Study notes: a nanobody against a TetR-family regulator

The target is a putative transcriptional regulator of the TetR family from Actinomycetes, possibly one domain of the full protein. Proteins of this family typically switch genes off by binding DNA.

Target sequence: MTPTIPQETEDPVSGEQPADSTRDRILQVASQIFAVKGYHGAGVSELGEAAGLQRGALYYHIGSKEDLLFDLCKRHVDEALTRGRAAVASTADPREQLRLLVHAHLNTLAERRSDVIVAEHEMRSLTGDRSVRLRALRREYQSLFEEVFERGVAAGVFRTAHPIDVMGVLGLLNYTYVWLDPKGPTSVDEIAERLVVLIVDGMAAH

The binder is a nanobody of 113 residues, numbered sequentially along the chain shown.

Starting nanobody sequence: QVQLVESGGGLVQPGRSLRLSCAASGYKSSYYIMAWYRQAPGKQRELVASIDIYGDTYYADSVKGRFTISRDNGKNTVYLQMNSLKPEDTAVYYCNVLPEDYWGQGTQVTVSS

In silico complex, binder last:
């Protein structure tokens, strides 16, 4: 019986292998450190140490500290957008589409809470092209909600698709990063259901 | 499909001006961000200027005060007014729209004495 040696050699033709796996570890480490200490308060040496890498090896995988911040600010939005699109595609009912979007948003936030904290506190440190592209991505996510609101109005289910109402709903959902505790006494799904009721009752045509 | 068609490039002397245009075809009513990038020989492509649907702009430090970006949402067209041109502005200029990330074919701008 040999408890130590699984077959650990991966096929080197896999495009995701050591570099992608190492980058994911770096992102996870950086997310947690930045959320606690802030982007400017965390040194590259500290990030390398926490990731088990020398400074030069760290830079090989990330390019720059600003690229790392950009990836952290982008990652959870990409995931939320992917989940949200799948949720919208799963049903034709705008009320159910909105319900599923709320669930997708909060579950992504719960899974990526440190990323959300970093983005909300530190994304202003991004400039130029990175800032422009992040703003575009967040706009694309907002558009997903706008489309559902518009479908609901067209179907007579919602009374409004006014931009302020969409922004208000997203603001309510985004701010949960401050108080939502995935390990708390109220589950993420129960929180989502309660917010769905609050939002939908406020928007219902009847 | 969407096509982005740049125009207005050419050869000019230092200190002169050019105006670039980029018209976006297709069914999209307006793009959220329209931008100009440039790429000089042997260099990486860089963001020159961007403008969002509300008119908020960004400029690279190397062009601030000399270049002005504008857009016409009704025509889905973005413009780059390039004043006080310098030899270091020589590049292929590309139009880009976001979040869709479509690119034009580029237009050559050459500034030489």
């Amino acid at each position: 019986m040999t408890p130590t040696i699984p077959q650990e050699t991966e096929d080197p033709v896999s495009g995701e292998q050591p570099a992608d796996s190492t980058r994911d570890r770096i992102l996870q480490v950086a997310s947690q450190i930045f959320a606690v200490k802030g982007y400017h308060g965390a040194g590259v040496s500290e990030l390398g140490e926490a990731a088990g890498l020398q400074r030069g090896a760290l830079y090989y995988h990330i390019g720059s500290k600003e690229d790392l911040l950009f990836d952290l600010c982008k990652r959870h939005v990409d995931e939320a957008l992917t989940r949200g699109r799948a949720a919208v595609a799963s049903t034709a009912d705008p009320r159910e589409q909105l319900r599923l979007l709320v669930h997708a948003h909060l579950n992504t936030l719960a899974e990526r809470r440190s990323d959300v904290i970093v983005a909300e506190h530190e994304m202003r440190s991004l400039t130029g092209d990175r800032s422009v592209r992040l703003r575009a991505l967040r706009r694309e996510y907002q558009s997903l909600f706008e489309e559902v609101f518009e479908r609901g109005v067209a179907a007579g289910v919602f009374r409004t698709a006014h931009p302020i109402d969409v922004m208000g709903v997203l603001g309510l959902l985004n701010y949960t990063y401050v108080w939502l505790d995935p390990k708390g006494p109220t589950s993420v799904d129960e929180i989502a259901e309660r917010l769905v009721v609050l939002i939908v009752d406020g928007m219902a045509a009847h | 499909q969407v096509q982005l068609v740049e125009s207005g490039g050419g050869l000019v002397q230092p200190g002169r001006s050019l105006r670039l245009s980029c018209a976006a075809s297709g069914y999209k009513s307006s793009y959220y961000i329209m931008a100009w990038y440039r790429q000089a020989p042997g260099k990486q492509r860089e963001l020159v200027a961007s403008i969002d649907i509300y008119g908020d702009t960004y400029y690279a430090d190397s062009v601030k005060g000399r270049f002005t970006i504008s857009r016409d949402n009704g025509k889905n067209t973005v413009y780059l007014q390039m004043n006080s041109l310098k030899p270091e502005d020589t590049a292929v200029y590309y139009c880009n729209v976001l979040p869709e990330d479509y690119w034009g074919q580029g237009t050559q701008v050459t500034v030489s004495s």

Everything here, the structures as well as the verdicts on binding, comes from a computer model's predictions; no laboratory assay stands behind it.

In the starting model, the nanobody sits mainly against a helical stretch of the target running from Asp129 to Glu140. In CDR1, the binder's Tyr32 lies against target Ala136 and Arg139, and its Ile33 against target Val132. In CDR2, Asp52 forms a salt bridge with target Arg135, while Tyr58 rests on target Gly128. In CDR3, Leu98 covers target Arg133 and Ala136, Pro99 touches target Ala136 and Glu140, and Asp101 pairs with target Arg133. Two framework residues help: Tyr37 hydrogen-bonds to target Asp129 and Arg133, and Leu47 packs against target Gly128, Asp129 and Val132. The site thus mixes small greasy patches with many charges.

Each variant below is compared with the parent sequence, meaning the best design so far.

1. Problem: Is there any binding benefit from Ile33Val/Asp52Glu, in CDR1 and CDR2? Solution: None; the pair is a predicted liability, and a large one. In the parent sequence, Ile33 packs on target Val132 and Asp52 forms a salt bridge with target Arg135. The variant has no reliably placed complex, so neither contact can be confirmed. Glutamate keeps the negative charge, but its extra length may suit this spot poorly. The parent sequence stays.

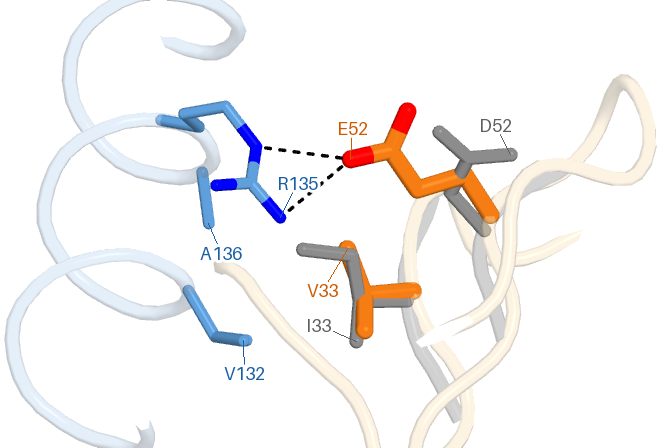
Ile33Val/Asp52Glu near target Val132, Arg135 and Ala136, with the old side chains gray, the new ones orange and the target's residues blue. Here and below, any dashes link polar atoms that lie close in one sampled model; a bond that most other predictions lack is treated as absent in the text.

2. Problem: Explain whether the Tyr32Pro/Leu98Arg variant, changed in CDR1 and CDR3, gains or loses affinity for the target compared with the parent sequence. Solution: It loses affinity by a wide margin, according to the model. Tyr32 had covered target Ala136 and Arg139, and Leu98 had covered target Arg133 and Ala136; the model no longer places either position with confidence. Arg98 would bring positive charge towards target Arg133, a likely source of repulsion. The parent sequence is kept.

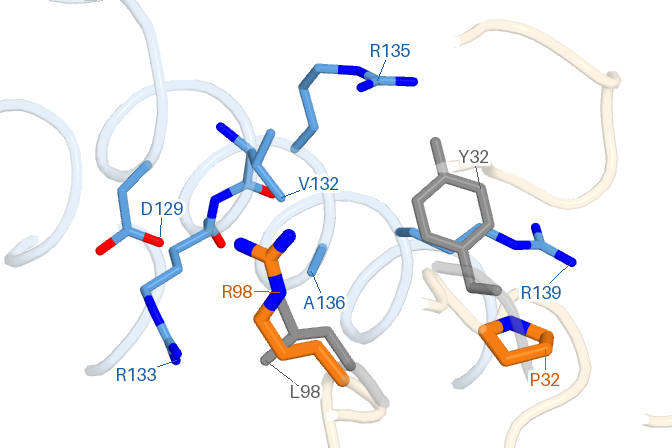
Tyr32Pro/Leu98Arg laid onto the earlier design's pose, near target residues including Arg133, Ala136 and Arg139.

3. Problem: Is complex formation with the target favoured or disfavoured by Ile33Pro/Leu98Asp? Solution: Strongly disfavoured, in the prediction. The parent's Ile33 in CDR1 packs on target Val132, and its Leu98 in CDR3 on target Arg133 and Ala136. No trustworthy arrangement replaces these. Asp98 could in principle attract target Arg133, but it gives up the greasy surface facing target Ala136, which may cost more. The parent sequence remains unchanged.

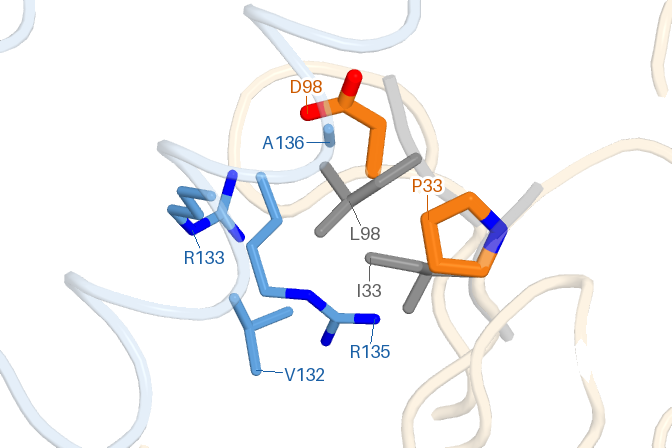
Ile33Pro/Leu98Asp laid onto the earlier design's pose, near target Val132, Arg133, Arg135 and Ala136.

4. Problem: Evaluate how Ile33His/Tyr58Met, in CDR1 and CDR2, affects this binder compared with the parent sequence. Solution: It probably underperforms the parent sequence, and badly. Ile33 had packed on target Val132 and Tyr58 on target Gly128; the model commits to no position for their replacements. Histidine is more polar than isoleucine, so it is probably a poorer partner for target Val132. How much Tyr58Met adds to the loss is unknown. The parent sequence carries on.

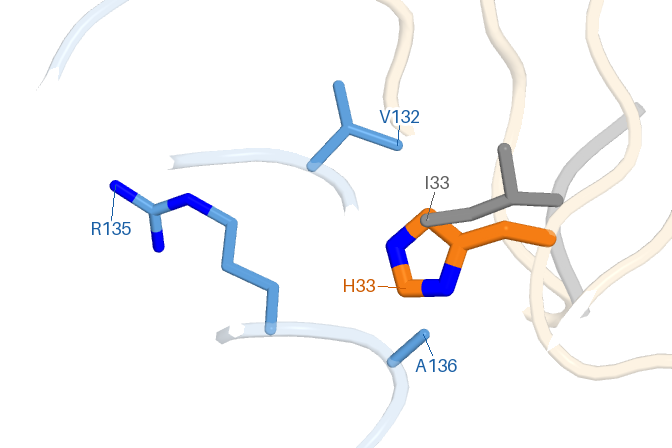
The Ile33His mutation near target Val132, Arg135 and Ala136.

5. Problem: Tyr58His/Leu98Phe, in CDR2 and CDR3: good idea or bad idea for binding? Solution: Bad idea; predicted binding drops sharply. Tyr58 had rested on target Gly128, and Leu98 on target Arg133 and Ala136, but the variant yields no dependable complex. Phenylalanine is still greasy, so lost greasiness cannot be the fault at position 98; its bulky ring may simply fit less well. The two mutations are not separated. The parent sequence holds.

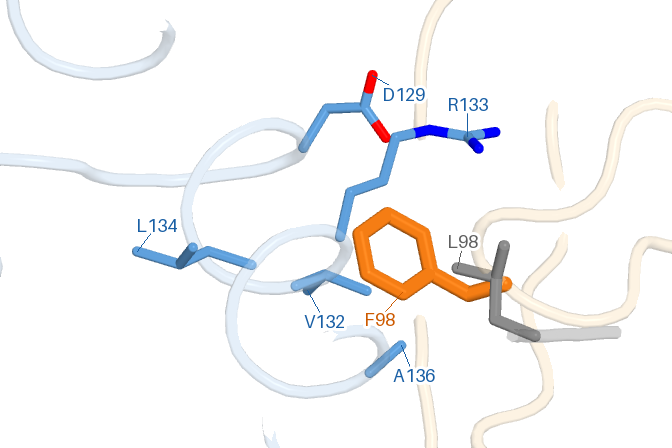
The Leu98Phe mutation laid onto the earlier design's pose, near target residues including Val132, Arg133 and Ala136.

6. Problem: Is there any binding benefit from Tyr32Gln/Leu98Met, in CDR1 and CDR3? Solution: Yes, a clear predicted benefit. Tyr32 had packed on target Ala136 and Arg139; Gln32 packs on target Arg139 and Glu140 and hydrogen-bonds to Glu140. Met98 keeps Leu98's contacts with target Arg133 and Ala136 and adds Val132. Elsewhere, the binder's Lys28 gains a salt bridge with target Glu140, Tyr54 packs on target Arg139, and Tyr58 reaches target Val132. A polar side chain near Glu140 and a flexible greasy one near Val132 plausibly help, though the mutations were made together. This variant becomes the parent sequence.

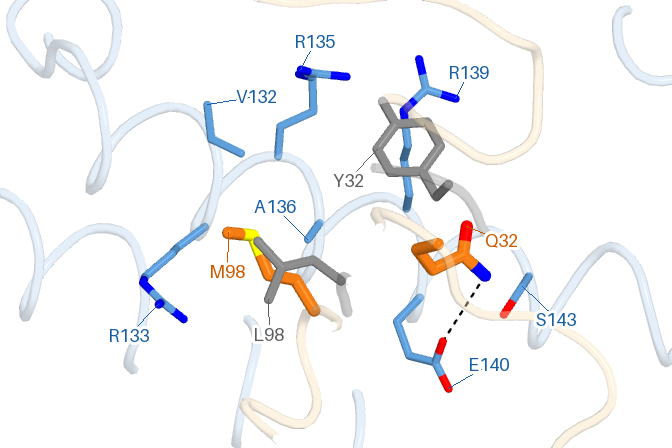
Tyr32Gln/Leu98Met near target residues including Val132, Arg133, Ala136, Arg139 and Glu140.

7. Problem: Explain whether the Lys28Arg/Asp52Asn variant gains or loses affinity for the target compared with the parent sequence. Solution: It loses affinity, and the predicted loss is large. In the new parent, Lys28 in CDR1 pairs with target Glu140, while Asp52 in CDR2 forms salt bridges with target Arg135 and Arg139. The model is unsure where the variant sits. Lys28Arg preserves positive charge, whereas Asn52 lacks the negative charge that faced two arginines, so the second change is the likelier problem. The parent sequence is retained.

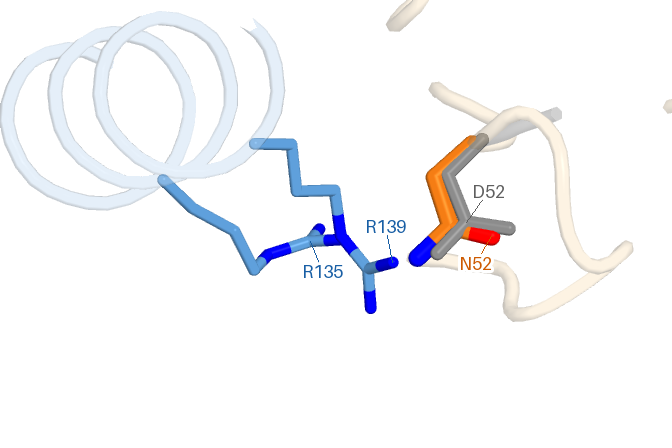
The Asp52Asn mutation laid onto the earlier design's pose, near target Arg135 and Arg139.

8. Problem: Is complex formation with the target favoured or disfavoured by Pro99Lys/Asp101Tyr, both in CDR3? Solution: Disfavoured, by a large predicted margin. Pro99 had packed on target Ala136, Leu137 and Glu140, and Asp101 had formed a salt bridge with target Arg133. Neither contact survives in any pose the model trusts. Tyrosine carries no negative charge to pair with target Arg133, which probably contributes. The parent sequence does not change.

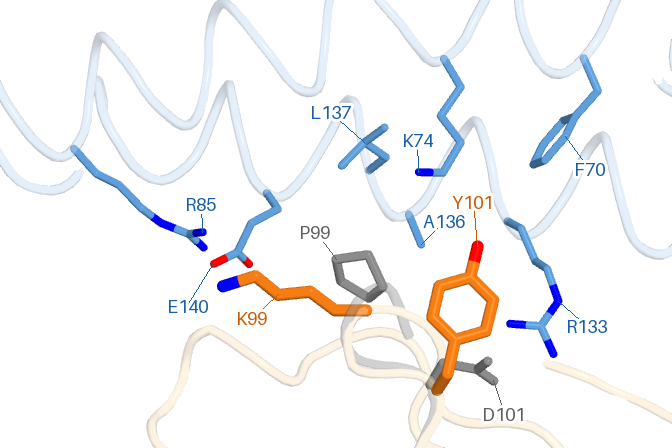
Pro99Lys/Asp101Tyr laid onto the earlier design's pose, near target residues including Arg133, Ala136, Leu137 and Glu140.

9. Problem: Evaluate how Tyr54His/Asp101Gly, in CDR2 and CDR3, affects this binder compared with the parent sequence. Solution: It probably underperforms the parent sequence by a long way. Tyr54 had packed on target Arg139, and Asp101 had paired with target Arg133; the predicted complex is now too uncertain to read. Glycine has no side chain with which to answer Arg133's charge, a likely part of the loss. The share due to Tyr54His is unclear. The parent sequence stands.

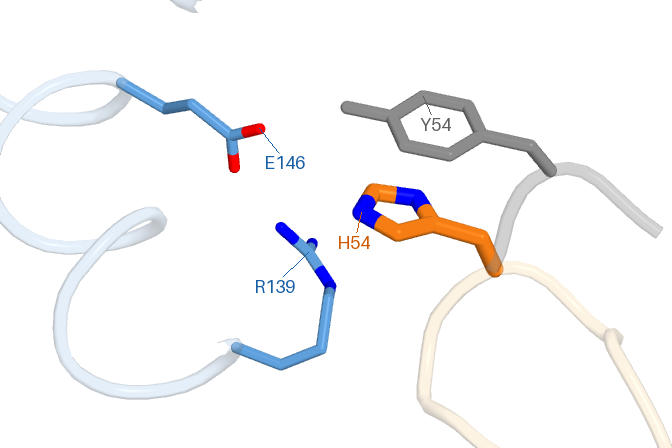
The Tyr54His mutation near target Arg139 and Glu146.

10. Problem: Asp52Leu/Pro99Gly, in CDR2 and CDR3: good idea or bad idea for binding? Solution: Bad idea; the model expects a steep drop. Asp52 had bridged target Arg135 and Arg139, and Pro99 had packed on target Ala136, Leu137 and Glu140. With the variant, no firm placement emerges. Leucine removes a charge that suited the two arginines, and glycine removes packing surface, so either change could hurt. The parent sequence continues.

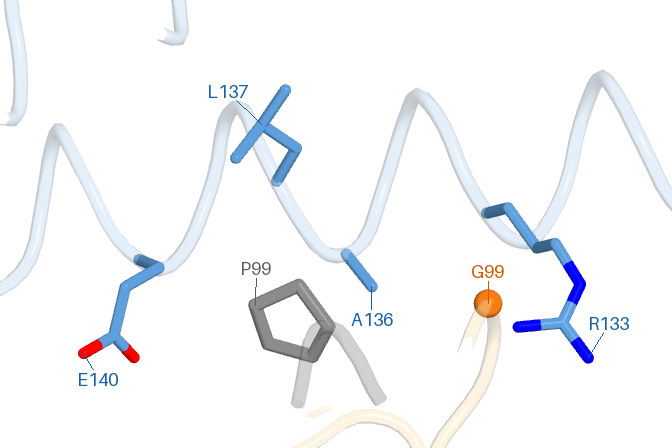
The Pro99Gly mutation laid onto the earlier design's pose, near target Arg133, Ala136, Leu137 and Glu140.

11. Problem: Is there any binding benefit from Ser50Asp/Tyr54His, both in CDR2? Solution: None; it is a serious predicted liability. Ser50 had made only marginal contact with target Val132 and Arg135, while Tyr54 had packed on target Arg139. The variant's position on the target is unresolved. A charged Asp50 may be unwelcome beside greasy Val132, but the nearby Arg135 could offset that, so the contacts do not settle the cause. The parent sequence is unchanged.

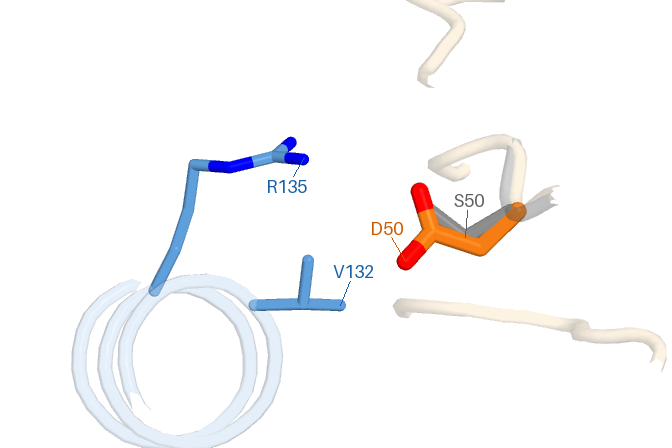
The Ser50Asp mutation laid onto the earlier design's pose, near target Val132 and Arg135.

12. Problem: Explain whether the Asp52Leu/Met98Leu variant, changed in CDR2 and CDR3, gains or loses affinity for the target compared with the parent sequence. Solution: It loses affinity, with a large predicted fall. Asp52 had paired with target Arg135 and Arg139, and Met98 had packed on target Val132, Arg133 and Ala136. The model cannot say with confidence where the replacements go. Leucine at 98 is still greasy, so the missing charge at 52 is the more plausible cause, though not an isolated one. The parent sequence persists.

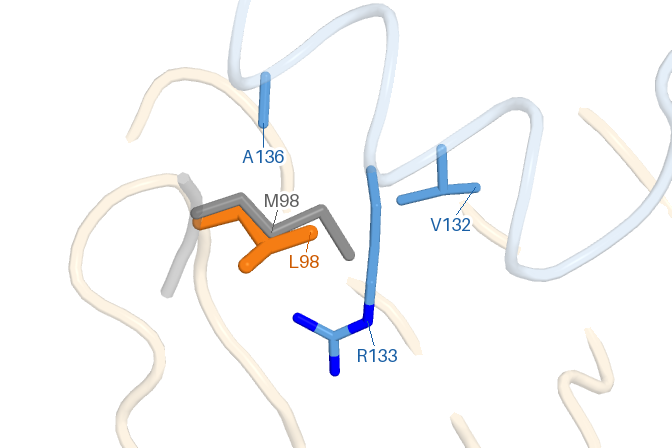
The Met98Leu mutation near target Val132, Arg133 and Ala136.

13. Problem: Is complex formation with the target favoured or disfavoured by Lys28Phe/Tyr54Phe, in CDR1 and CDR2? Solution: Heavily disfavoured, as modelled. Lys28 had formed a salt bridge with target Glu140, and Tyr54 had packed on target Arg139; the variant gives no convincing complex. Phenylalanine at 28 cannot pair with Glu140's charge, whereas Tyr54Phe keeps an aromatic ring. The first change therefore looks the likelier culprit, without proof. The parent sequence is still the reference.

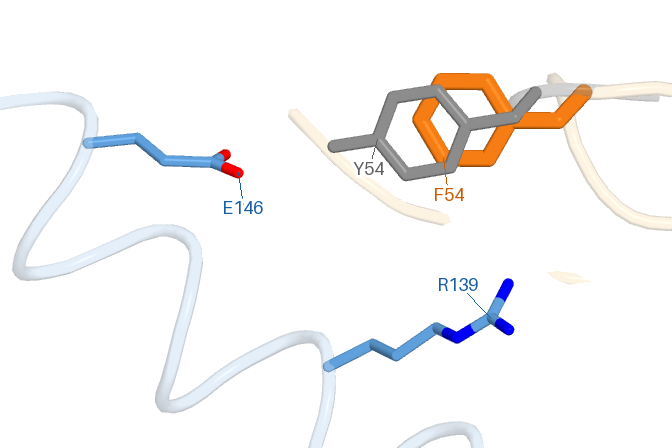
The Tyr54Phe mutation near target Arg139 and Glu146.

14. Problem: Evaluate how Ile33Val/Tyr54Val, in CDR1 and CDR2, affects this binder compared with the parent sequence. Solution: It probably outperforms the parent sequence, by a plain margin. Ile33 had packed on target Val132 and Ala136; Val33 keeps only Ala136. Tyr54 had packed on target Arg139; Val54 hardly meets it. Lys28 now also lies near target Arg85, a like charge. Contacts shrink rather than grow, so they do not explain the gain; smaller side chains may relieve crowding. This variant becomes the parent sequence.

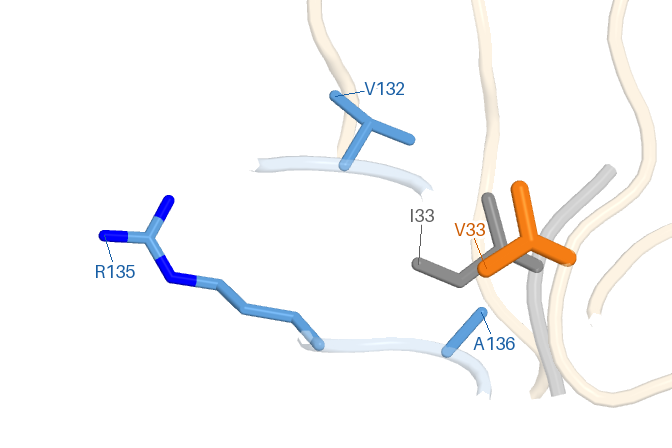
The Ile33Val mutation near target Val132, Arg135 and Ala136.

15. Problem: Ser50Asn/Asp101Gly, in CDR2 and CDR3: good idea or bad idea for binding? Solution: Bad idea; predicted binding falls severely. Ser50 had only grazed target Val132, while Asp101 had held a salt bridge with target Arg133. The model offers no secure pose for the variant. Losing the negative charge opposite Arg133 is a reasonable explanation, but Asn50, larger than serine, may also intrude. The parent sequence is preserved.

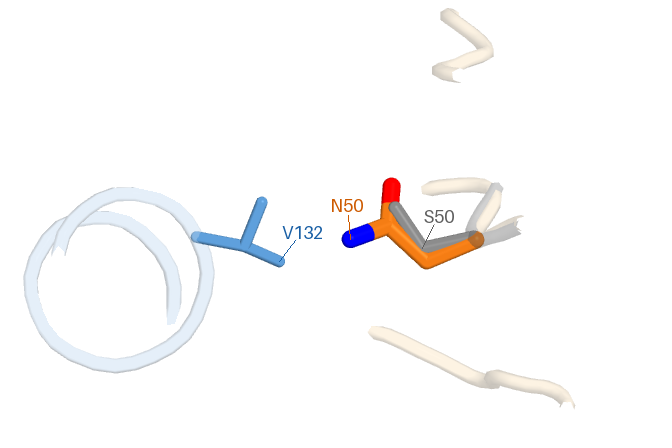
The Ser50Asn mutation laid onto the earlier design's pose, near target Val132.

16. Problem: Is there any binding benefit from Ile53Tyr/Glu100Lys, in CDR2 and CDR3? Solution: None; it is a major predicted liability. Ile53 had brushed target Arg139, and Tyr53 finds no lasting partner. Glu100 had sat near target Glu140, a like-charge clash; Lys100 instead sits near target Arg85, another one. Lys28 loses its salt bridge with target Glu140, and Gln32 no longer packs on target Arg139. Swapping one repulsion for another while losing those contacts may explain the result. The parent sequence stays in place.

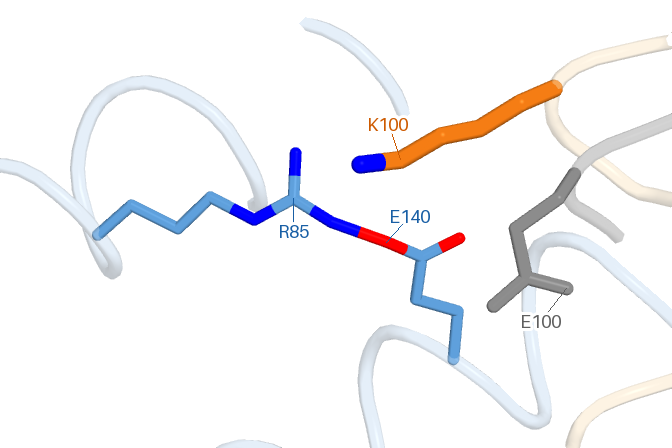
The Glu100Lys mutation near target Arg85 and Glu140.

17. Problem: Explain whether the Ser50Trp/Pro99Asp variant, changed in CDR2 and CDR3, gains or loses affinity for the target compared with the parent sequence. Solution: It loses affinity, and the model predicts a large loss. Ser50 had lightly touched target Val132, and Pro99 had packed on target Ala136, Leu137 and Glu140. Where the variant would bind is left open. Tryptophan is far bulkier than serine, and Asp99 would bring negative charge towards Glu140; both are plausible faults. The parent sequence goes forward.

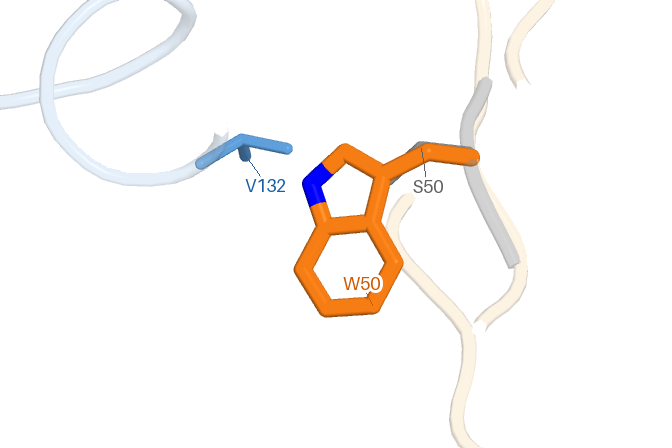
The Ser50Trp mutation laid onto the earlier design's pose, near target Val132.

18. Problem: Is complex formation with the target favoured or disfavoured by Tyr58Arg/Asp101Glu, in CDR2 and CDR3? Solution: Disfavoured, again by a large predicted margin. Tyr58 had packed on target Val132; Arg58 still does, and hydrogen-bonds to target Ser131, but lies near the like charge of target Arg135. Glu101 keeps Asp101's salt bridge with target Arg133 and packs on it too. Lys28 moves away from target Arg85. Repulsion at Arg135 may contribute, yet these contacts do not account for so large a loss. The parent sequence is retained.

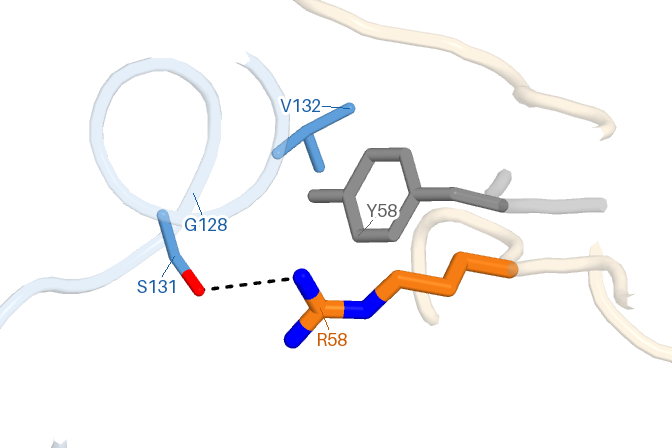
The Tyr58Arg mutation near target Gly128, Ser131 and Val132.

The best design overall is therefore the parent sequence set by Ile33Val/Tyr54Val, which also carries Tyr32Gln and Leu98Met. It is predicted to bind far better than the starting nanobody.

Final nanobody sequence: QVQLVESGGGLVQPGRSLRLSCAASGYKSSYQVMAWYRQAPGKQRELVASIDIVGDTYYADSVKGRFTISRDNGKNTVYLQMNSLKPEDTAVYYCNVMPEDYWGQGTQVTVSS

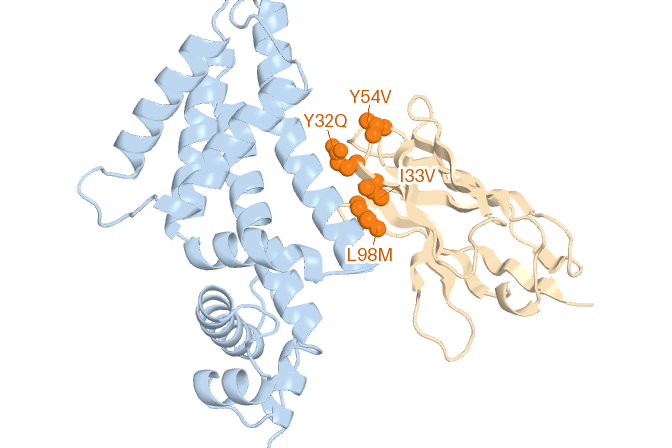
The whole final complex, with the target pale blue, the binder pale orange and the side chains that differ from the start shown as orange spheres.

What does this target want from a binder? The predictions favor a compact, greasy centre surrounded by matched charges. At position 98, methionine covers target Val132, Arg133 and Ala136; arginine, aspartate, phenylalanine and leucine all appeared in losing pairs. At 33, small, greasy valine serves in the final design, although it also appeared in a losing pair; proline and histidine fared badly in theirs. Pro99 adds packing on target Ala136, Leu137 and Glu140, and no replacement tried there succeeded.

Around this centre, the predictions favor Lys28 and Gln32 facing target Glu140, and Asp101 facing target Arg133. Even glutamate at 101, which kept the charge pairing, came in a losing pair. Asp52 is best left alone: every change there accompanied a large loss, though its earlier salt bridges are not among the final design's main contacts. Framework Tyr37 and Leu47, never varied, support the site beside target Asp129.

Ser50 is best kept small, and Tyr58 kept as tyrosine, since every substitution at either position came in a losing pair. Position 54 tolerates valine, so a large contact with target Arg139 is not essential there. Above all, avoid placing positive charge near the target's arginines or negative charge near Glu140. Because the mutations were made in pairs, these remain leanings about single positions, not proofs.